The target is an anti-sigma factor antagonist from Pseudonocardia, possibly a single domain of the full protein. The site is a largely helical surface with hydrophobic patches and charged edges, and the binder is a nanobody. All structures and binding effects described here are model predictions, with no experimental measurement behind them.

Target sequence: MLRVETRESRPGVLVLSPRGEVDVSSADVLRDAARGALAASPRCLVVNLTGLTFCGSTGLVVLMDACRDAETAGVRFCTAGGQAIVRRVLEITQLGPVLRHRDSLDDALQELDGEEGPEQPPAVAQ

Starting nanobody: DVQLQESGGGLVQAGGSLRLSCAASGSISSINIAGWWRQAPGKEREFVARINKEGGTRLADSVKGRFTISIDSAENTLALQMNRLKPEDTAVYYCFAINESLYWGQGTQVTVSS

Folding the sequences together gives this model.
Amino acid sequence: MLRVETRESRPGVLVLSPRGEVDVSSADVLRDAARGALAASPRCLVVNLTGLTFCGSTGLVVLMDACRDAETAGVRFCTAGGQAIVRRVLEITQLGPVLRHRDSLDDALQELDGEEGPEQPPAVAQ
Amino acid sequence: DVQLQESGGGLVQAGGSLRLSCAASGSISSINIAGWWRQAPGKEREFVARINKEGGTRLADSVKGRFTISIDSAENTLALQMNRLKPEDTAVYYCFAINESLYWGQGTQVTVSS
């Protein structure tokens, strides 16, 4: 069984938080949630994997499709967190870099929240 | 359940080529995400290549330009074409596939002599 919660962590930043297992029988739940989030035209979409107990190939395909759809729409995309079994699957498939995976939701949000800050000072020699 | 079987390993001189195959059997209807890892004696396992059925690929930097990965969904087979082989490519090569579980092959030995 899979449930997906959607939360706006700050203006323009949506967090999808699936809970349970993503397999052939539940993948449409995640796919529909990702499509709904992108239809809201956010600046950023983060998929928090912390609540997943497993993610099979169907779920990985959904995440890759969501990433591609976000890129096409000009929406920044990443995944975050995950239990050991899910992170092992990302390591074995080498999909972490494709999904711009971060070790934790906090890391992902801090990176997104900090984009307007110290990365682009207009002119500084300090 | 799925079973993976590698073939095509062997001994080859440096500069030569080999083609590894990985056949999938059992209940899997098609391979969606699959790839190869390798392990040389006394070293940690190392990612080699991955492919998804949409055609997206990733190769390790050490093999880019020399190895090509492909998948035949109709025959449920995965292939790794290895060209311009070097002694450092010597390893046991393991295929993997993911559907509702992660599956590994038994491994096939590739030995590249100088």

Numbering runs sequentially along each chain rather than following an antibody scheme. At the start, the nanobody's Trp37, Phe96, Leu102 and Trp104 gather around target Ile92, while Arg50 hydrogen-bonds to the backbone of target Thr93. Ile33 in CDR1 and Ile98 in CDR3 lie against target Ser57, which also makes a backbone hydrogen bond with the nanobody's Asn99. This design is the first lead.

## Mutant 1: Arg58Ser and Phe96Ile

This pair scores far below the starting design. In CDR3, Phe96 rests on target Ile92 and Thr93, whereas Arg58 in CDR2 only grazes target Gln94. The mutant has no reliable docking pose. Losing the broad aromatic face is a plausible cause, but the two mutations cannot be separated here.

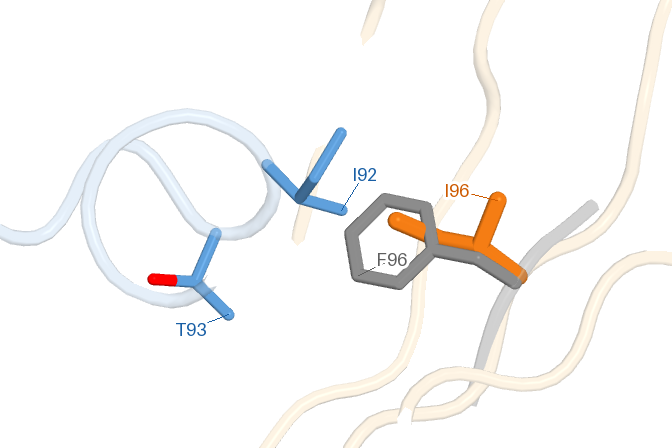
Phe96Ile overlaid on the earlier pose by target Ile92 and Thr93, with the old side chain gray, the new one orange and the target's residues blue. These views use one predicted model apiece and draw its polar contacts as dashes; some don't hold up in repeat predictions, and the text doesn't count them.

## Mutant 2: Gly55Tyr and Glu100Asn

Together these mutations outperform the start in silico. Gly55 in CDR2 has no lasting contact, but tyrosine reaches target Met64 and hydrogen-bonds to Asp65. In CDR3, Glu100 sits against the like-charged target Asp23; neutral Asn100 merely brushes target Phe54. Arg50 also gains a hydrogen bond to the target's Gln94 backbone, and Ile98 picks up target Val89. Added contact, relieved repulsion or both could explain the gain. This becomes the current lead.

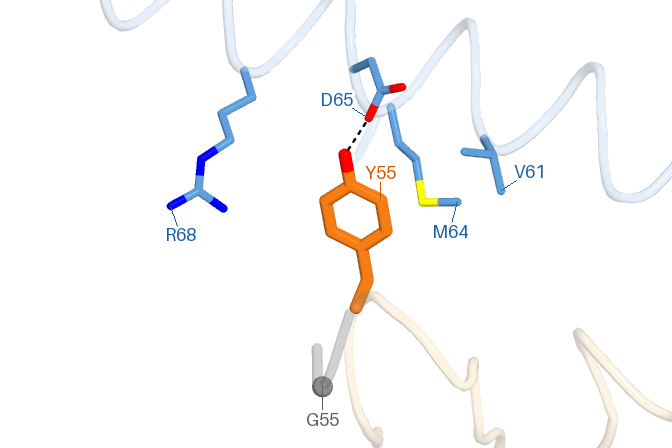
Gly55Tyr with target Val61, Met64, Asp65 and Arg68.

## Mutant 3: Tyr55Thr

Tyr55Thr is computed to be strongly unfavorable. The tyrosine's contacts with target Met64 and Asp65 give way to an uncertain pose. Shorter reach cannot be the whole story, since the starting design docks with glycine here. A beta-branched residue may suit this loop poorly.

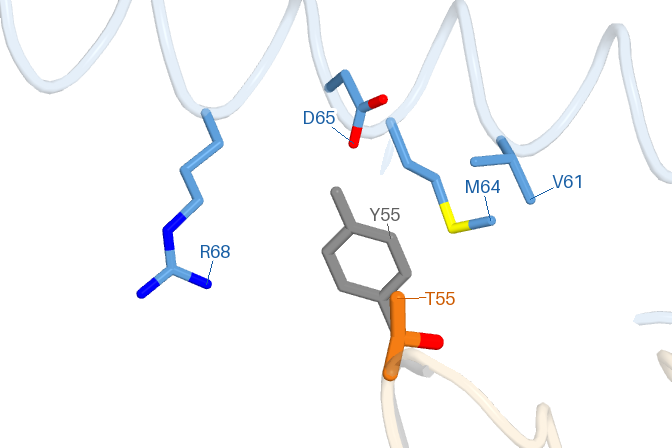
Tyr55Thr overlaid on the earlier pose, near target Val61, Met64, Asp65 and Arg68.

## Mutant 4: Ile98Val and Leu102Ser

The double mutant is predicted to bind far worse than the current lead. Ile98 covers target Gly56, Ser57, Val89 and Thr93, and Leu102 leans on target Arg88 and Ile92. With both CDR3 side chains trimmed, the nanobody cannot be placed confidently. Lost hydrophobic packing is the likely reason, though either mutation could dominate.

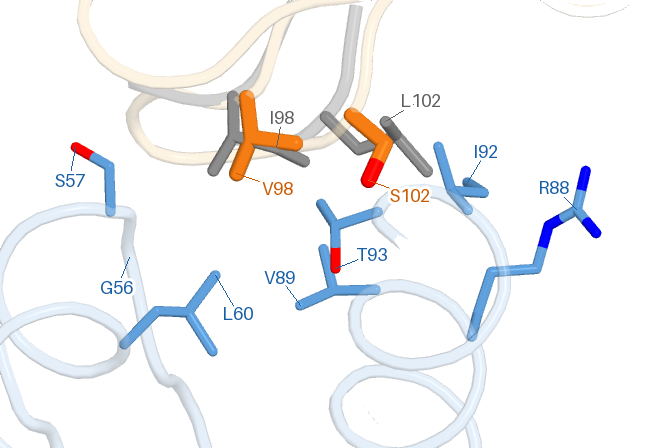
Ile98Val and Leu102Ser with target Gly56, Ser57, Leu60, Arg88, Val89, Ile92 and Thr93.

## Mutant 5: Phe96Ser

On its own, Phe96Ser underperforms badly in silico. The ring that covers target Ile92 and Thr93 is replaced by a small polar group, and no dependable pose remains. This single mutation suggests that the patch needs a large nonpolar partner.

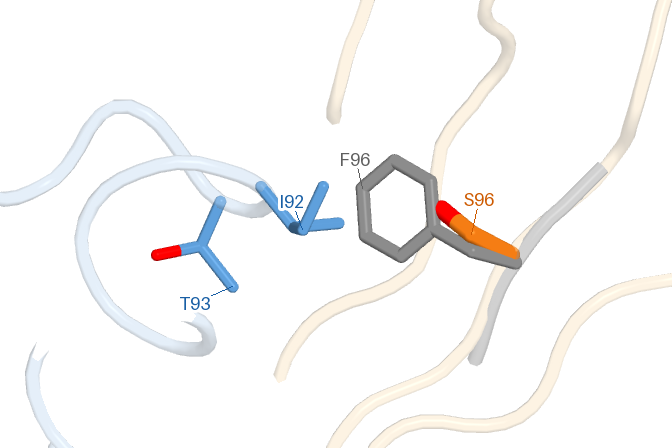
Phe96Ser overlaid on the earlier pose beside target Ile92 and Thr93.

## Mutant 6: Arg58Ser and Phe96Gln

These two mutations are expected to reduce affinity sharply. Arg58's light touch on target Gln94 and Phe96's packing on Ile92 and Thr93 are again replaced by an ill-defined complex. Glutamine is longer than serine, but its polar amide is probably a poor substitute for the ring. Arg58Ser may contribute too.

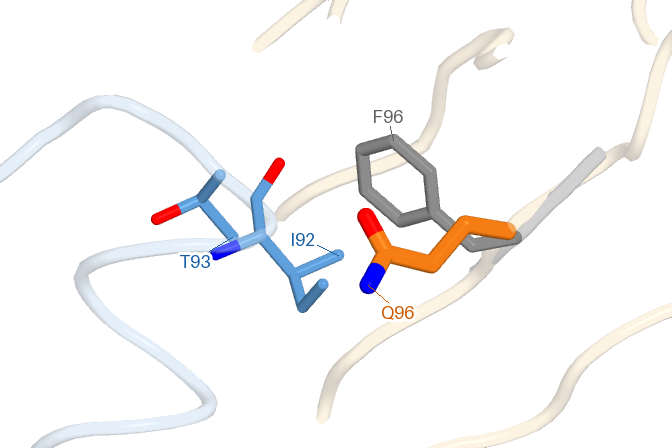
Phe96Gln overlaid on the earlier pose beside target Ile92 and Thr93.

## Mutant 7: Arg50Leu

Arg50Leu scores far below the current lead. This CDR2 arginine hydrogen-bonds to the backbone of target Thr93 and Gln94 while lying against Thr93 and Leu95. Leucine keeps some hydrocarbon but has no side-chain donor, and the mutant finds no convincing pose. Arginine's combination of reach and hydrogen bonding appears to matter.

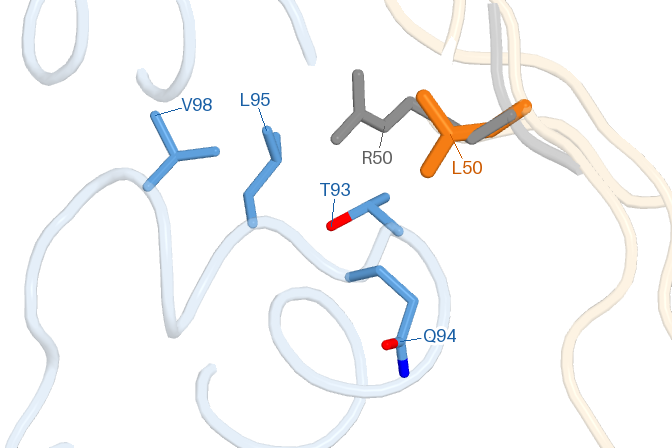
Arg50Leu overlaid on the earlier pose, with target Thr93, Gln94, Leu95 and Val98.

## Mutant 8: Tyr55Gly and Ile98Leu

This combination is predicted to bind worse. Glycine gives up the contacts with target Met64 and Asp65. Leu98 keeps target Gly56 and Ser57 and adds a backbone hydrogen bond to Ser57, but loses Val89 and Thr93.

Elsewhere, the nanobody's Asn32 gains a hydrogen bond to target Ser57, Glu54 escapes the like charge of target Asp65, and Arg50 loses its bond to target Gln94. With so much shifting, neither mutation can be singled out.

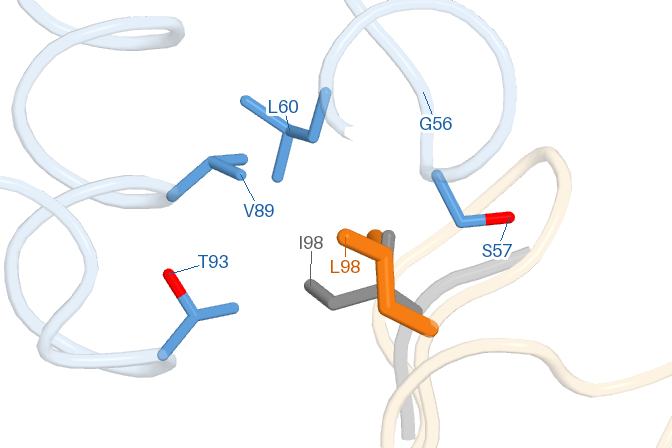
Ile98Leu with target Gly56, Ser57, Leu60, Val89 and Thr93.

## Mutant 9: Tyr55Glu

Tyr55Glu is computed to be roughly neutral, and the current lead keeps its tyrosine. Glutamate loses the packing on target Met64 and the hydrogen bond to Asp65, with nothing steady in their place. The contacts do not explain this tolerance, but it warns against treating the tyrosine as essential.

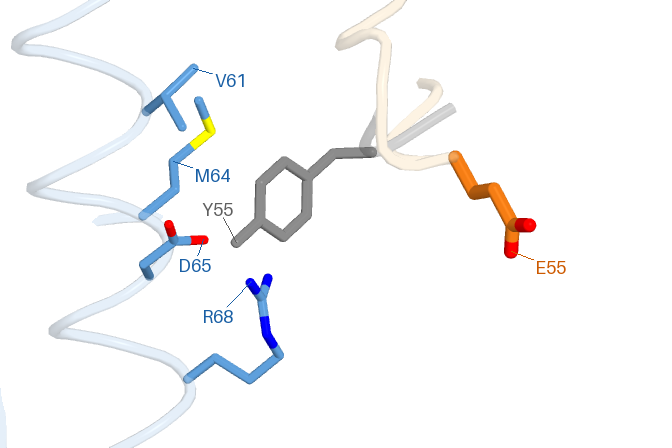
Tyr55Glu with target Val61, Met64, Asp65 and Arg68.

## Mutant 10: Ile98Leu and Ser101Gly

This pair is expected to enhance affinity greatly. Leu98 retains target Gly56, Ser57 and Val89 and trades Thr93 for the more hydrophobic Leu60. Position 101 only skims target Phe54, whether serine or glycine. Leucine may fit the nonpolar surface better, and glycine may let CDR3 settle around it. Since Leu98 does not reach Leu60 in mutant 8, its setting seems to matter. Both mutations enter the current lead.

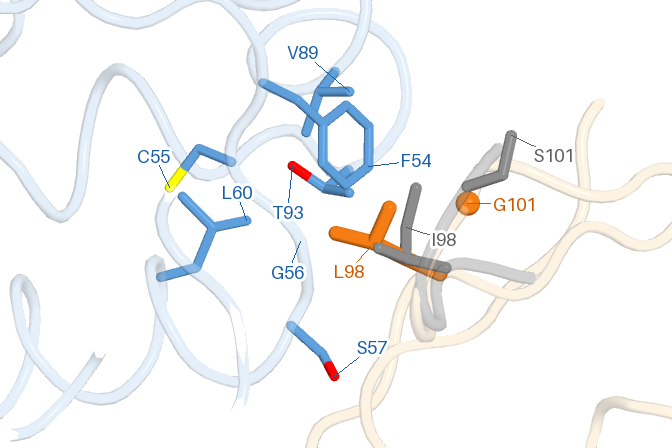
Ile98Leu and Ser101Gly with target Phe54, Cys55, Gly56, Ser57, Leu60, Val89 and Thr93.

## Mutant 11: Arg58Val

Arg58Val underperforms the new lead in silico. Arginine has only a glancing contact with target Gln94, and valine has no consistent one. So small a loss hardly explains the result, though a long polar side chain may suit this edge position better.

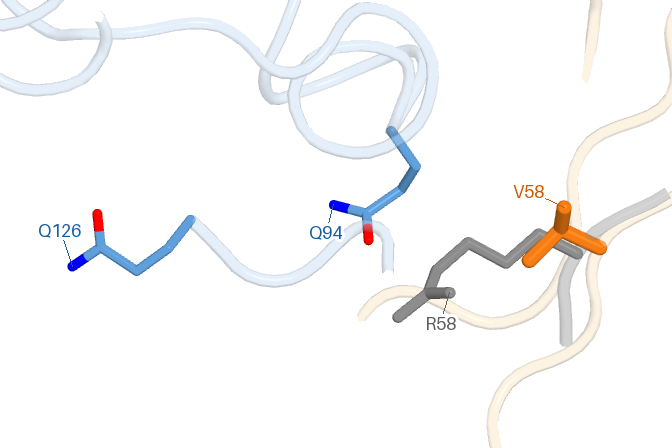
Arg58Val with target Gln94 and Gln126.

## Mutant 12: Tyr55Phe and Gly101Pro

These mutations are computed to be highly unfavorable. In the current lead, Tyr55 lies on target Met64 and hydrogen-bonds to Arg68 and to Asp65, including its backbone; Gly101 just brushes target Phe54. Phenylalanine lacks the hydroxyl, proline constrains CDR3, and the pose becomes unreliable. The earlier tolerance of Glu55 makes proline a reasonable suspect, but its effect is not isolated.

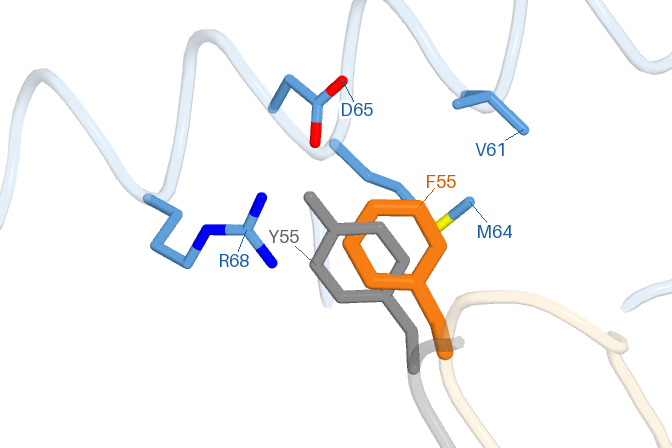
Tyr55Phe with target Val61, Met64, Asp65 and Arg68.

## Mutant 13: Leu98Tyr

Leu98Tyr is predicted to bind much worse. Tyrosine keeps leucine's contacts with target Gly56, Ser57, Leu60 and Val89, and even hydrogen-bonds to the Cys55 backbone. However, Ile33 comes off target Ser57 and Arg50 comes off target Leu95. The bulkier ring probably displaces the nanobody, a cost that neither the new bond nor Arg45's separation from the like-charged target Arg88 offsets.

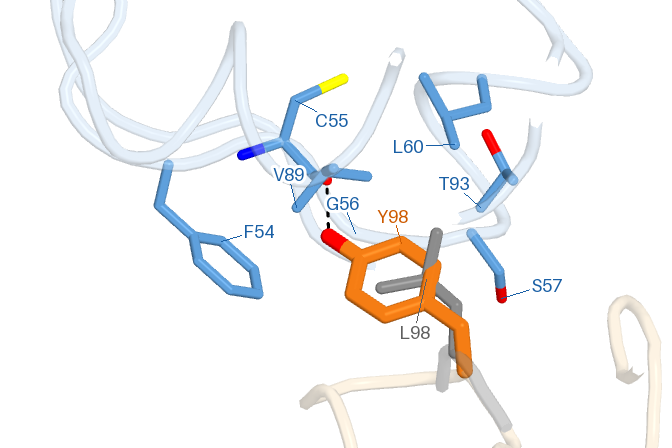
Leu98Tyr with target Phe54, Cys55, Gly56, Ser57, Leu60, Val89 and Thr93.

## Mutant 14: Asn52Gln

Asn52Gln scores above the current lead and is carried forward. Asparagine at this CDR2 position scarcely reaches target Val61, whereas glutamine packs against target Met64. The extra methylene seems to close a gap while preserving the polar amide.

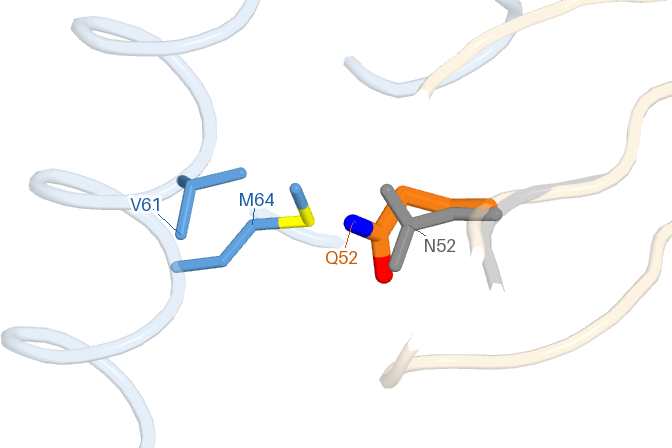
Asn52Gln with target Val61 and Met64.

## Mutant 15: Arg50Glu and Tyr55Leu

A large reduction in affinity is expected from this pair, which yields no trustworthy pose. Glutamate cannot donate Arg50's hydrogen bonds to the backbone of target Thr93 and Gln94. Leucine cannot reproduce Tyr55's bonds to target Asp65, even if it could cover Met64 and Arg68. Mutant 7 suggests that losing the arginine could be enough, though both mutations may contribute.

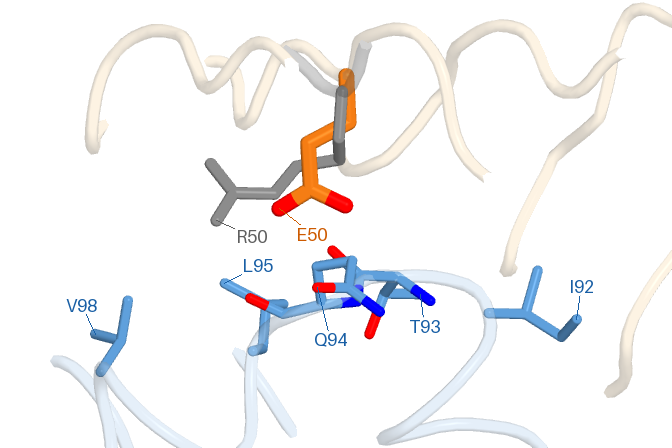
Arg50Glu overlaid on the earlier pose, with target Ile92, Thr93, Gln94, Leu95 and Val98.

## Mutant 16: Ala34Met and Leu98Ile

This mutant scores far below the current lead. Position 34 in CDR1 makes no persistent target contact with either side chain. Ile98 swaps target Leu60 back for Thr93, Arg50 loses its bond to target Gln94, and Leu102 gains target Arg88. This fits a preference for leucine at 98, but methionine could also disturb the nanobody's own packing.

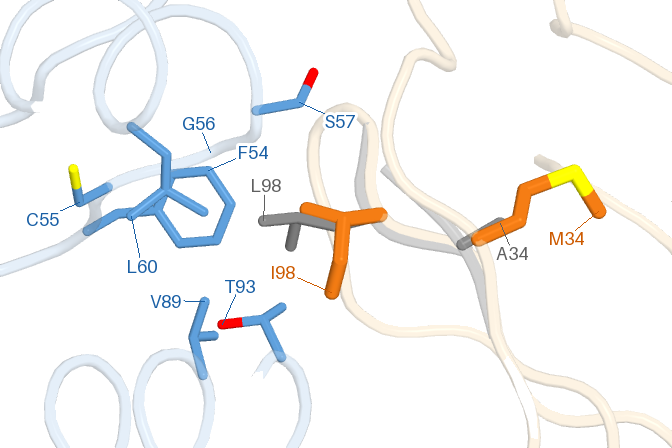
Leu98Ile and Ala34Met with target Phe54, Cys55, Gly56, Ser57, Leu60, Val89 and Thr93.

## What the target wants

The best design is mutant 14, carrying Asn52Gln, Gly55Tyr, Ile98Leu, Glu100Asn and Ser101Gly. It has a confidently modelled interface and is predicted to bind far better than the start.

Final nanobody: DVQLQESGGGLVQAGGSLRLSCAASGSISSINIAGWWRQAPGKEREFVARIQKEYGTRLADSVKGRFTISIDSAENTLALQMNRLKPEDTAVYYCFALNNGLYWGQGTQVTVSS

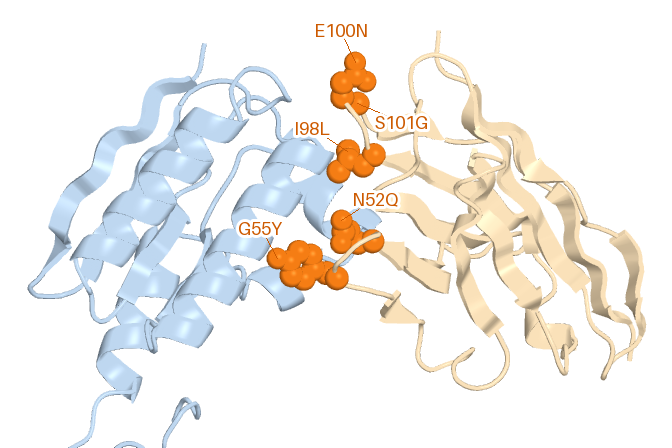
The whole final complex, with the target pale blue, the binder pale orange and side chains that differ from the start as orange spheres.

The predictions favor a hydrophobic cover over target Ile92 and Thr93, with phenylalanine at nanobody position 96 and the unchanged Trp37, Leu102 and Trp104 alongside. They favor arginine at 50 to engage the target's Thr93 and Gln94 backbone. At 98 they favor leucine reaching target Leu60 and Val89, although its gain appears only together with Gly101.

Around target Met64 and Asp65, the preferred nanobody residues are glutamine at 52 and tyrosine at 55, with glutamate at 55 comparable where tried. Arg58 is worth retaining, and a neutral residue at 100 plausibly avoids repulsion from target Asp23.

The predictions argue against a small polar residue at 96, replacing Arg50, threonine at 55, an aromatic ring at 98 and shrinking 98 and 102 together. Proline at 101 and methionine at 34 remain suspect, though neither is tested alone.